Interviewer: The target is an acyl carrier protein from Stigmatella: MTRDEIRSKVMQIAAEIFELEPEALLGDKHIVDELGATSVLRLEFIVMLERGFKFQFNPEEIEVAQNLNEVVDVVEKLLRGKGS

The starting antibody Fv, numbered sequentially along each chain, is: VH: DVQLQESGPSLVKPSQTLSLTCSVTGDSVSSSAWSWIRKFPGNRLEYMGYVLYDYPPIYNPSLKSRISITRDTSKNQYYLDLNSVTTEDTATYYCANINRDYWGQGTLVTVSA VL: DIVLTQSPATLSVTPGNSVSLSCRASQSVSKQLHWYQQKSHESPRLLIKFASKRESGIPSRFSGSGSGTDFTLSINSVETEDFGMYFCQQSFTLLLTFGGGTKLEIK

This is the structural model for those sequences.
Amino acid sequence: MTRDEIRSKVMQIAAEIFELEPEALLGDKHIVDELGATSVLRLEFIVMLERGFKFQFNPEEIEVAQNLNEVVDVVEKLLRGKGS
Amino acid sequence: DVQLQESGPSLVKPSQTLSLTCSVTGDSVSSSAWSWIRKFPGNRLEYMGYVLYDYPPIYNPSLKSRISITRDTSKNQYYLDLNSVTTEDTATYYCANINRDYWGQGTLVTVSA
Amino acid sequence: DIVLTQSPATLSVTPGNSVSLSCRASQSVSKQLHWYQQKSHESPRLLIKFASKRESGIPSRFSGSGSGTDFTLSINSVETEDFGMYFCQQSFTLLLTFGGGTKLEIK
């Protein structure tokens, strides 16, 4: 998947979870402060990302992201894999 | 319009299982997180646990050996089972979706001999 | 578990006066702290989310402040319908917890 495809899917999932139109989401909005993401809502978001990308994410790896742009970065990194 | 309604017995004997049903209209129990919360006679609130999609239920550790939260998507209901109750489990029980600020009206369950 | 300690346990006030209710967390919850009102025979009602964001339909006499471990709910010019229980609740961890509550009663 390209980064644009990853971003589009992340934003679509976020719009569903936060009950917003995709065009109202800005990637630099703080997930907690501006999107209203409680711990439970963030877990719901992670579950929906796993289902959408068909990939199991470690919640700790996703939860370090403070905005949707950072979520896109983390998802891209994990999907492309990385060697140690 | 989303509505949550608790149903079940108002009186349960010690050592029995307390079983409650939350009936949901206007939203689906197959999405989002669906919780049980109780208020004790001294007005203390306790978050008991929740179910979220296919993710394993999250339970309050103080209840983990006694609690089960399940759902039936065909009936759009979710359930609380609390085993081996004592008089200390006397409380008003609420079903809720905290993230959407939906609450049932609450049901008082008294545990007494 | 994050313990939320509310003080005072009971607050007696004459209508028209202003009050502040305290909630202290055992560890930082950032701004993941919410305030609920519960009147007799009613379900809890969300007043303030994320420490300071007033919920739609909540009168402007209610306000919240704080971050980290120390939070305050303020009620400017208390009205008779404001008497009841007030709870803080944190959403920082997956196990949500409530404070012990403050009962606001008529003096």
């Amino acid at each position: 998947m390209t980064r644009d495809e990853i971003r589009s899917k992340v934003m679509q999932i976020a719009a569903e979870i936060f009950e917003l139109e995709p065009e109202a989401l800005l990637g630099d909005k703080h997930i907690v402060d501006e999107l209203g993401a409680t711990s439970v809502l963030r877990l719901e978001f992670i579950v929906m990302l796993e289902r959408g990308f068909k990939f199991q994410f470690n919640p700790e790896e996703i939860e370090v992201a403070q905005n949707l742009n950072e979520v896109v970065d983390v998802v891209e990194k994990l999907l492309r894999g990385k060697g140690s | 319009d989303v509505q949550l309604q608790e149903s079940g017995p108002s009186l349960v004997k010690p050592s029995q299982t307390l079983s409650l049903t939350c009936s949901v209209t206007g939203d689906s129990v197959s999405s989002s997180a669906w919780s049980w919360i109780r208020k004790f006679p001294g007005n203390r609130l306790e978050y008991m646990g929740y179910v979220l999609y296919d993710y394993p239920p999250i339970y309050n550790p103080s209840l983990k050996s006694r609690i089960s939260i399940t759902r039936d998507t065909s009936k759009n209901q979710y359930y609380l089972d609390l085993n081996s109750v004592t008089t200390e489990d006397t409380a008003t029980y609420y079903c809720a979706n905290i993230n959407r600020d939906y609450w049932g009206q609450g049901t008082l369950v008294t545990v007494s001999a | 578990d994050i313990v939320l300690t509310q003080s005072p346990a009971t607050l007696s006030v004459t209508p028209g006066n202003s009050v502040s209710l305290s909630c202290r967390a055992s560890q930082s919850v950032s701004k993941q702290l919410h305030w609920y009102q519960q009147k007799s025979h009613e379900s809890p009602r969300l007043l303030i989310k994320f420490a300071s964001k007033r919920e739609s339909g909540i009168p402007s006499r209610f306000s919240g402040s704080g971050s980290g471990t120390d939070f305050t709910l303020s009620i400017n010019s208390v009205e008779t319908e404001d008497f009841g229980m007030y709870f803080c609740q944190q959403s920082f961890t997956l196990l949500l917890t409530f404070g012990g509550g403050t009962k606001l009663e008529i003096k």

Designer: Every structure and binding outcome here is a prediction, not a measurement.

Interviewer: What happens with HC Y53S/R100K plus LC T93N?

Designer: HC Tyr53 hydrogen-bonds to the target's Glu44 and rests against Val47 and Met48, HC Arg100 pairs with target Glu19, and the LC Thr93 backbone bonds to target Ser39. The mutant is predicted to be neutral. The packing and salt bridge vanish, but HC Ser53 bonds to target Arg51 and LC Asn93 keeps the backbone bond. New bonds from HC CDR1 to the target's Glu44 and Arg51 may compensate. The parent sequence stays.

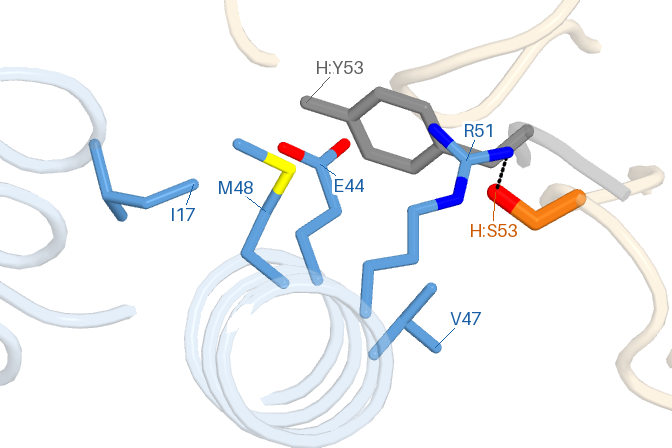
HC Y53S is shown with Glu44, Val47, Met48 and Arg51, the old side chain gray, the new orange and target residues blue. The close-ups each come from a single predicted structure, whose polar contacts are dashed; the text follows the consensus of the predictions, so the two can differ.

Interviewer: Taking residues without HC or LC as the target's, what about LC L96P?

Designer: LC Leu96 lies against Val40. Computed binding is essentially unchanged. Proline keeps that hydrophobic contact, while a backbone bond to Ser39 shifts from LC Thr93 to LC Phe92, apparently an even trade.

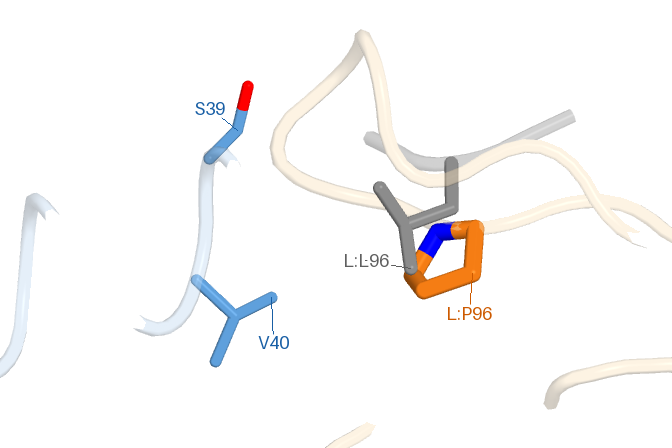
LC L96P is shown with Ser39 and Val40.

Interviewer: And LC F92L, in CDR3?

Designer: LC Phe92 only grazes Ser39 and Arg42. Predicted affinity is higher, and this becomes the parent sequence. The LC Leu92 backbone bonds to Arg42, though HC Asn99 loses its bond to Thr38. The smaller side chain may let the loop settle more favorably.

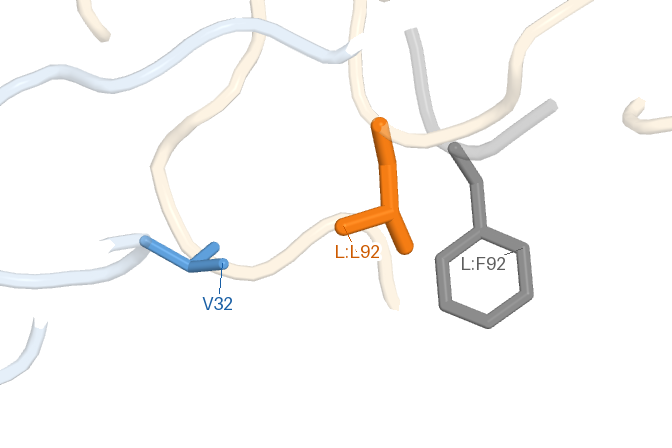
LC F92L is shown with Val32.

Interviewer: How does HC Y53R fare?

Designer: In this parent sequence, HC Tyr53 bonds to Glu44 and lies across Val47, Met48 and Arg51. Computed binding goes down. Arginine retains the packing and forms a salt bridge with Glu44, but repulsion from nearby Arg51 probably outweighs that.

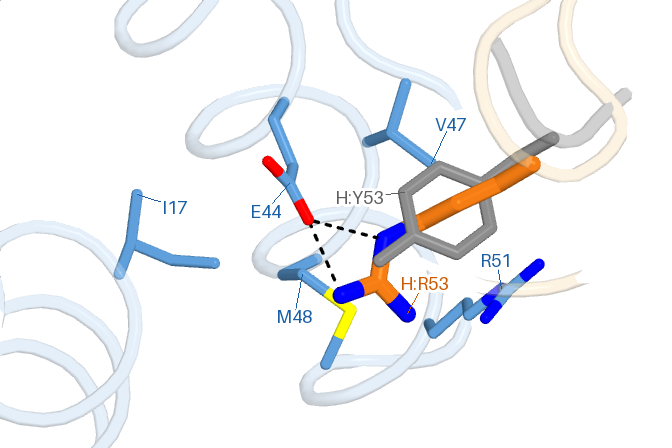
HC Y53R is shown with Glu44, Val47, Met48 and Arg51.

Interviewer: What does HC L52Y/D54V do?

Designer: HC Leu52 sits against Leu43 and Glu44, and HC Asp54 pairs with Arg51. The mutant is predicted to bind far worse. The new tyrosine contacts Leu43 and Val47, valine cannot make the salt bridge, and HC Tyr53 loses its Glu44 bond and Met48 contact. CDR2 seems unsettled, but either substitution could be responsible.

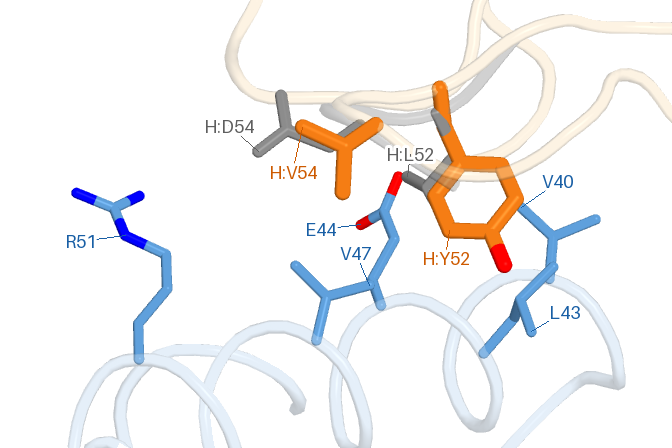
HC L52Y/D54V is shown with Leu43, Glu44, Val47 and Arg51.

Interviewer: And HC Y53F with LC F50Y/S91D?

Designer: HC Tyr53 holds Glu44, LC Phe50 covers Gly36 and Thr38, and LC Ser91 touches Thr38 while its backbone bonds to Ser39. Predicted affinity is much lower. No reliable bound arrangement emerges, so the contacts offer no explanation. Losing the HC Tyr53 hydroxyl or burying a charge at LC 91 could each be costly.

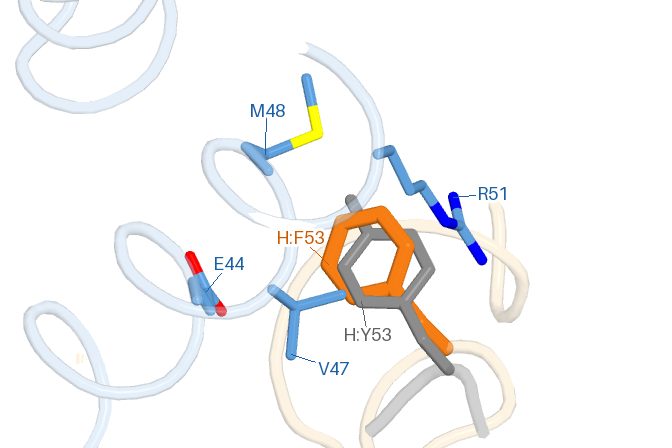
HC Y53F is shown with Glu44, Val47, Met48 and Arg51.

Interviewer: What about HC L52R/Y53E?

Designer: Together the old residues cover the helix from Leu43 to Arg51. This mutant is inferior by the score. HC Arg52 pairs with Glu44 but leaves Leu43, HC Glu53 merely brushes Arg51, and LC Leu96 comes off Val40. One salt bridge seems poor payment for so much hydrophobic contact.

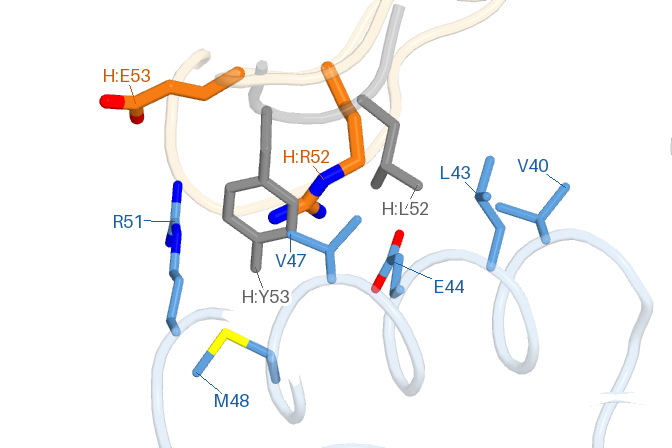
HC L52R/Y53E is shown with Leu43, Glu44, Val47, Met48 and Arg51.

Interviewer: How about HC Y55M with LC S30Y?

Designer: HC Tyr55 contacts Leu43, Val47 and Pro59, and LC Ser30 bonds to Asp33. Computed binding holds about level. Methionine keeps Leu43 and Val47, and LC Tyr30 leans on Val32 and Asp33. That new packing may offset the lost bond and contacts that lapse at Ser39, Val40 and Leu41.

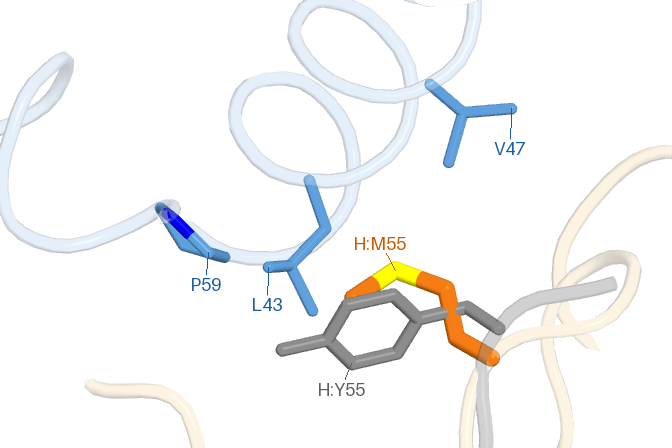
HC Y55M is shown with Leu43, Val47 and Pro59.

Interviewer: What comes of HC S32H with LC Q32W/F50H?

Designer: HC Ser32 hardly reaches Glu44, LC Gln32 bonds to the backbone of Val32 and Ala37, and LC Phe50 covers Gly36 and Thr38. Computed binding goes down sharply. HC His32 bonds to Glu44 and LC Trp32 spreads over the target's loop, but the glutamine's bonds disappear and LC His50 only skims Gly36. That loop may need polar partners more than bulk, though no substitution is isolated.

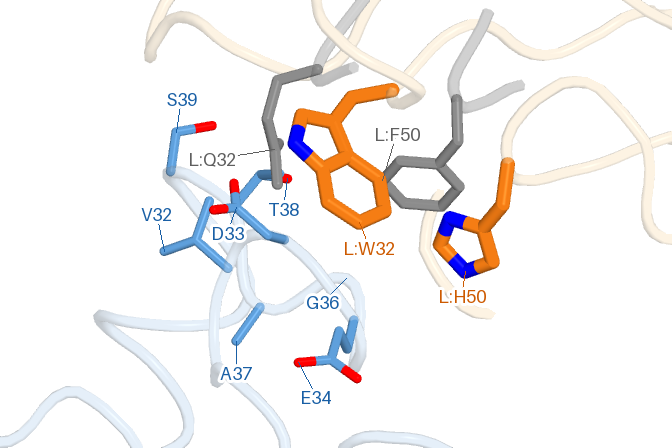
LC Q32W/F50H is shown with Val32, Asp33, Gly36, Ala37 and Thr38.

Interviewer: And HC L52F with LC L92F/L94Q?

Designer: HC Leu52 touches Leu43 and Glu44, the LC Leu92 backbone bonds to Arg42, and LC Leu94 meets Ser39 and Leu43. The combination is predicted to be deleterious. HC Phe52 shifts toward Val47, LC Gln94 keeps only Leu43, and HC Tyr53 loses its Glu44 bond. LC Phe92 retains the Arg42 bond and adds Val32, yet it undoes the earlier favorable substitution, which may explain part of the drop.

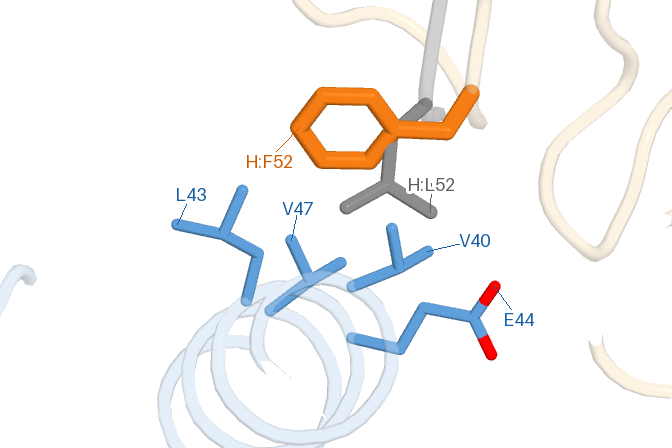
HC L52F is shown with Leu43, Glu44 and Val47.

Interviewer: What about HC Y55W with LC S91N?

Designer: HC Tyr55 rests on Leu43, Val47 and Pro59, while LC Ser91 sits against Thr38 and Ser39. This pair is far inferior by the score. Tryptophan swaps Leu43 for Ile46, and asparagine preserves the serine's contacts. However, HC Tyr53 loses its Glu44 bond and LC Leu96 leaves Val40, so the added bulk may disturb the overall fit.

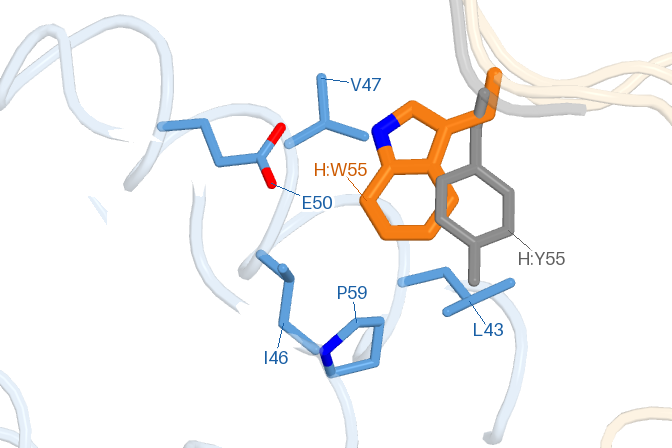
HC Y55W is shown with Leu43, Ile46, Val47 and Pro59.

Interviewer: What does HC S32M do alone?

Designer: HC Ser32 has only a glancing contact with Glu44. Predicted affinity is about the same. Methionine likewise just brushes Glu44, apparently finding nothing hydrophobic to hold.

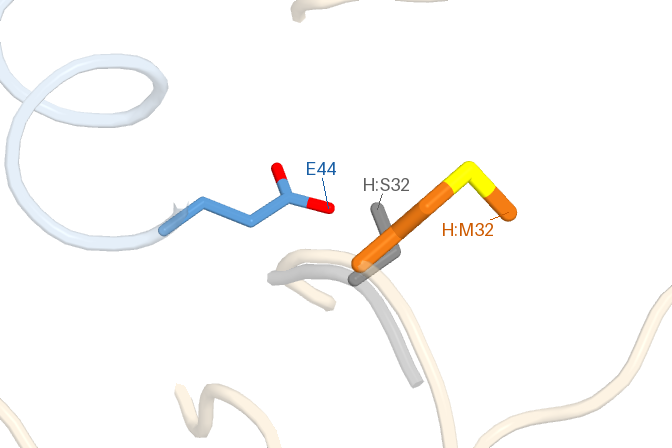
HC S32M is shown with Glu44.

Interviewer: And HC S32R?

Designer: It replaces that same lightly engaged serine, and is predicted to be neutral. Arginine pairs with Glu19 and Glu44 and bonds to the backbone of Glu16 and Ile17, while HC Tyr53 loses its Glu44 bond. That loss, and the cost of stripping water from charges, may cancel the gains.

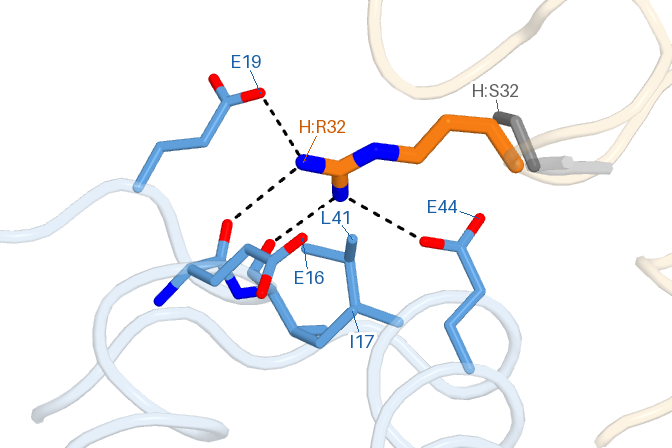
HC S32R is shown with Glu16, Ile17, Glu19 and Glu44.

Interviewer: How does HC Y50R turn out?

Designer: HC Tyr50 lies against Val40. The mutant is predicted to bind much worse. Arginine still touches Val40 and HC Asn99 regains its Thr38 bond, so the contacts don't explain the fall. An unpaired charge beside a hydrophobic residue is a plausible cause.

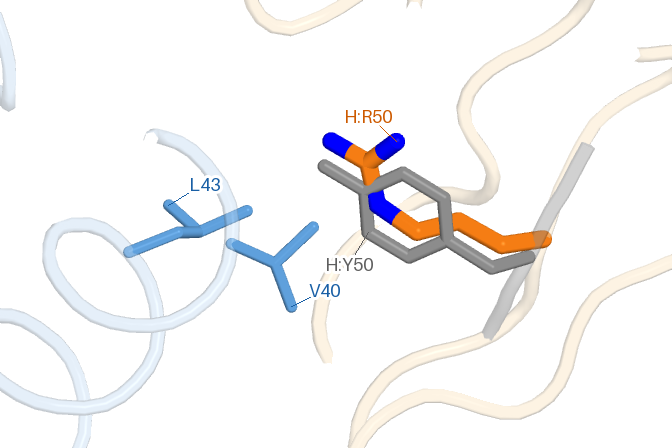
HC Y50R is shown with Val40 and Leu43.

Interviewer: And HC Y55R/N99S?

Designer: HC Tyr55 contacts Leu43, Val47 and Pro59, and HC Asn99 presses on Val40 and Leu41. Computed binding goes up, making this the parent sequence. Arginine keeps Leu43 and Val47, while serine only skims Val40, Leu41 and Glu44. Removing a polar amide from a hydrophobic patch might help, as might a positive charge near this acidic target, but the two can't be separated.

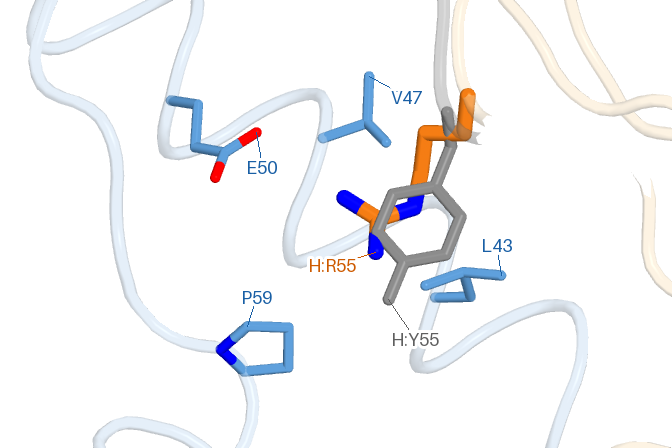
HC Y55R is shown with Leu43, Val47, Glu50 and Pro59.

Interviewer: What about HC L52F/I58L with LC H34S?

Designer: HC Leu52 touches Leu43 and Glu44, HC Ile58 has no stable contact, and LC His34 grazes Thr38. The mutant is superior by the score and becomes the parent sequence. HC Phe52 adds Val47, while neither other new residue holds the target. HC Arg55 now pairs with Glu50 and HC Arg100 with Glu44, although HC Asp54 releases Arg51 and HC Tyr50 leaves Val40. The gain may come from this indirect rearrangement.

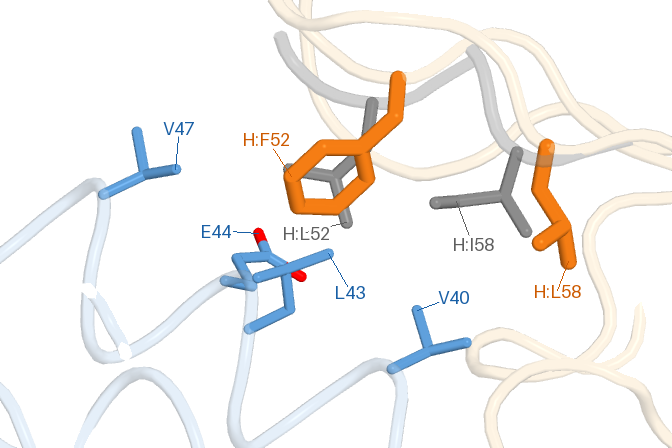
HC L52F/I58L is shown with Val40, Leu43, Glu44 and Val47.

Interviewer: What happens with HC Y53Q/R55F plus LC L92Y?

Designer: HC Tyr53 spans Glu44 to Arg51, HC Arg55 touches Val47 and pairs with Glu50, and the LC Leu92 backbone bonds to Arg42. Predicted affinity is lower. HC Gln53 makes only a bond to Arg51, HC Phe55 keeps just Val47, and LC Tyr92 adds Val32. The lost packing and salt bridge are likely contributors.

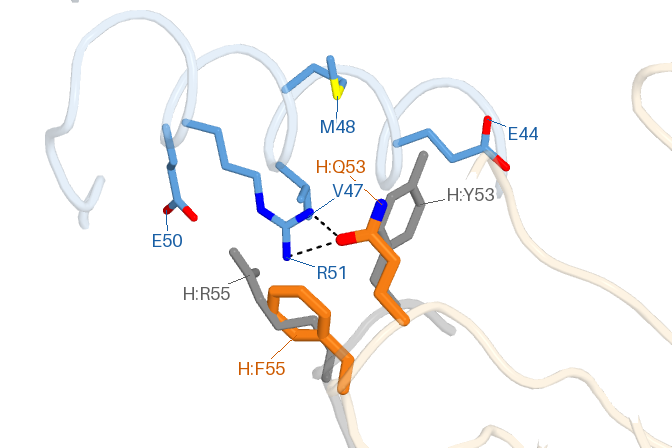
HC Y53Q/R55F is shown with Glu44, Val47, Met48, Glu50 and Arg51.

Interviewer: And the reversion HC F52L?

Designer: HC Phe52 covers Leu43, Glu44 and Val47. Computed binding scarcely moves, so the parent sequence stays. Leucine gives up Val47, but HC Asp54 recovers Arg51. This suggests the earlier gain owes more to HC I58L, LC H34S or both than to the phenylalanine.

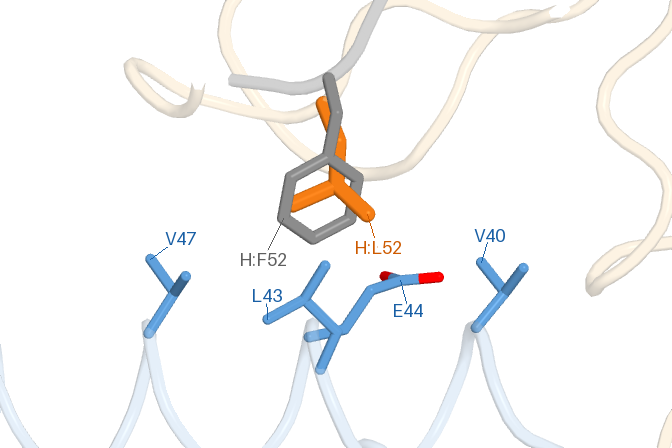
HC F52L is shown with Leu43, Glu44 and Val47.

Interviewer: Which design is best overall?

Designer: The one carrying HC L52F/Y55R/I58L/N99S and LC H34S/F92L. It is predicted to bind far better than the start, with a confidently modelled interface: VH: DVQLQESGPSLVKPSQTLSLTCSVTGDSVSSSAWSWIRKFPGNRLEYMGYVFYDRPPLYNPSLKSRISITRDTSKNQYYLDLNSVTTEDTATYYCANISRDYWGQGTLVTVSA VL: DIVLTQSPATLSVTPGNSVSLSCRASQSVSKQLSWYQQKSHESPRLLIKFASKRESGIPSRFSGSGSGTDFTLSINSVETEDFGMYFCQQSLTLLLTFGGGTKLEIK

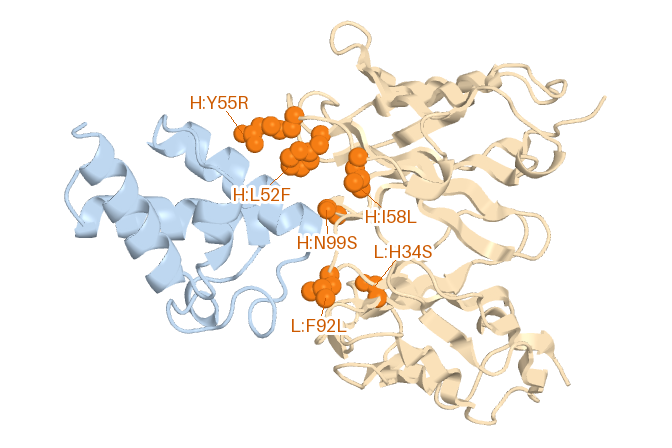
The final complex has the target in pale blue, the binder in pale orange and side chains differing from the start as orange spheres.

Interviewer: What does this target want from a binder?

Designer: Along its helix, the predictions favor hydrophobic cover with charges at the edges. That means leucine or phenylalanine at HC 52, and tyrosine at HC 53 to bond with Glu44 and cover Val47 and Met48. Arginines at HC 55 and HC 100 pair with Glu50 and Glu44, though neither is tested alone.

Around Val32 to Arg42, they favor hydrogen bonds from LC Ser30, LC Gln32 and the LC CDR3 backbone, with a small serine at LC 91 and leucine at LC 92. LC Phe50 and LC Leu94 supply the packing.

They disfavor arginine at HC 50 beside Val40, or at HC 53 beside Arg51. Larger residues at LC 32 and LC 91 also look risky, though only combinations test them. Extra contacts alone, as at HC 32, need not raise predicted affinity.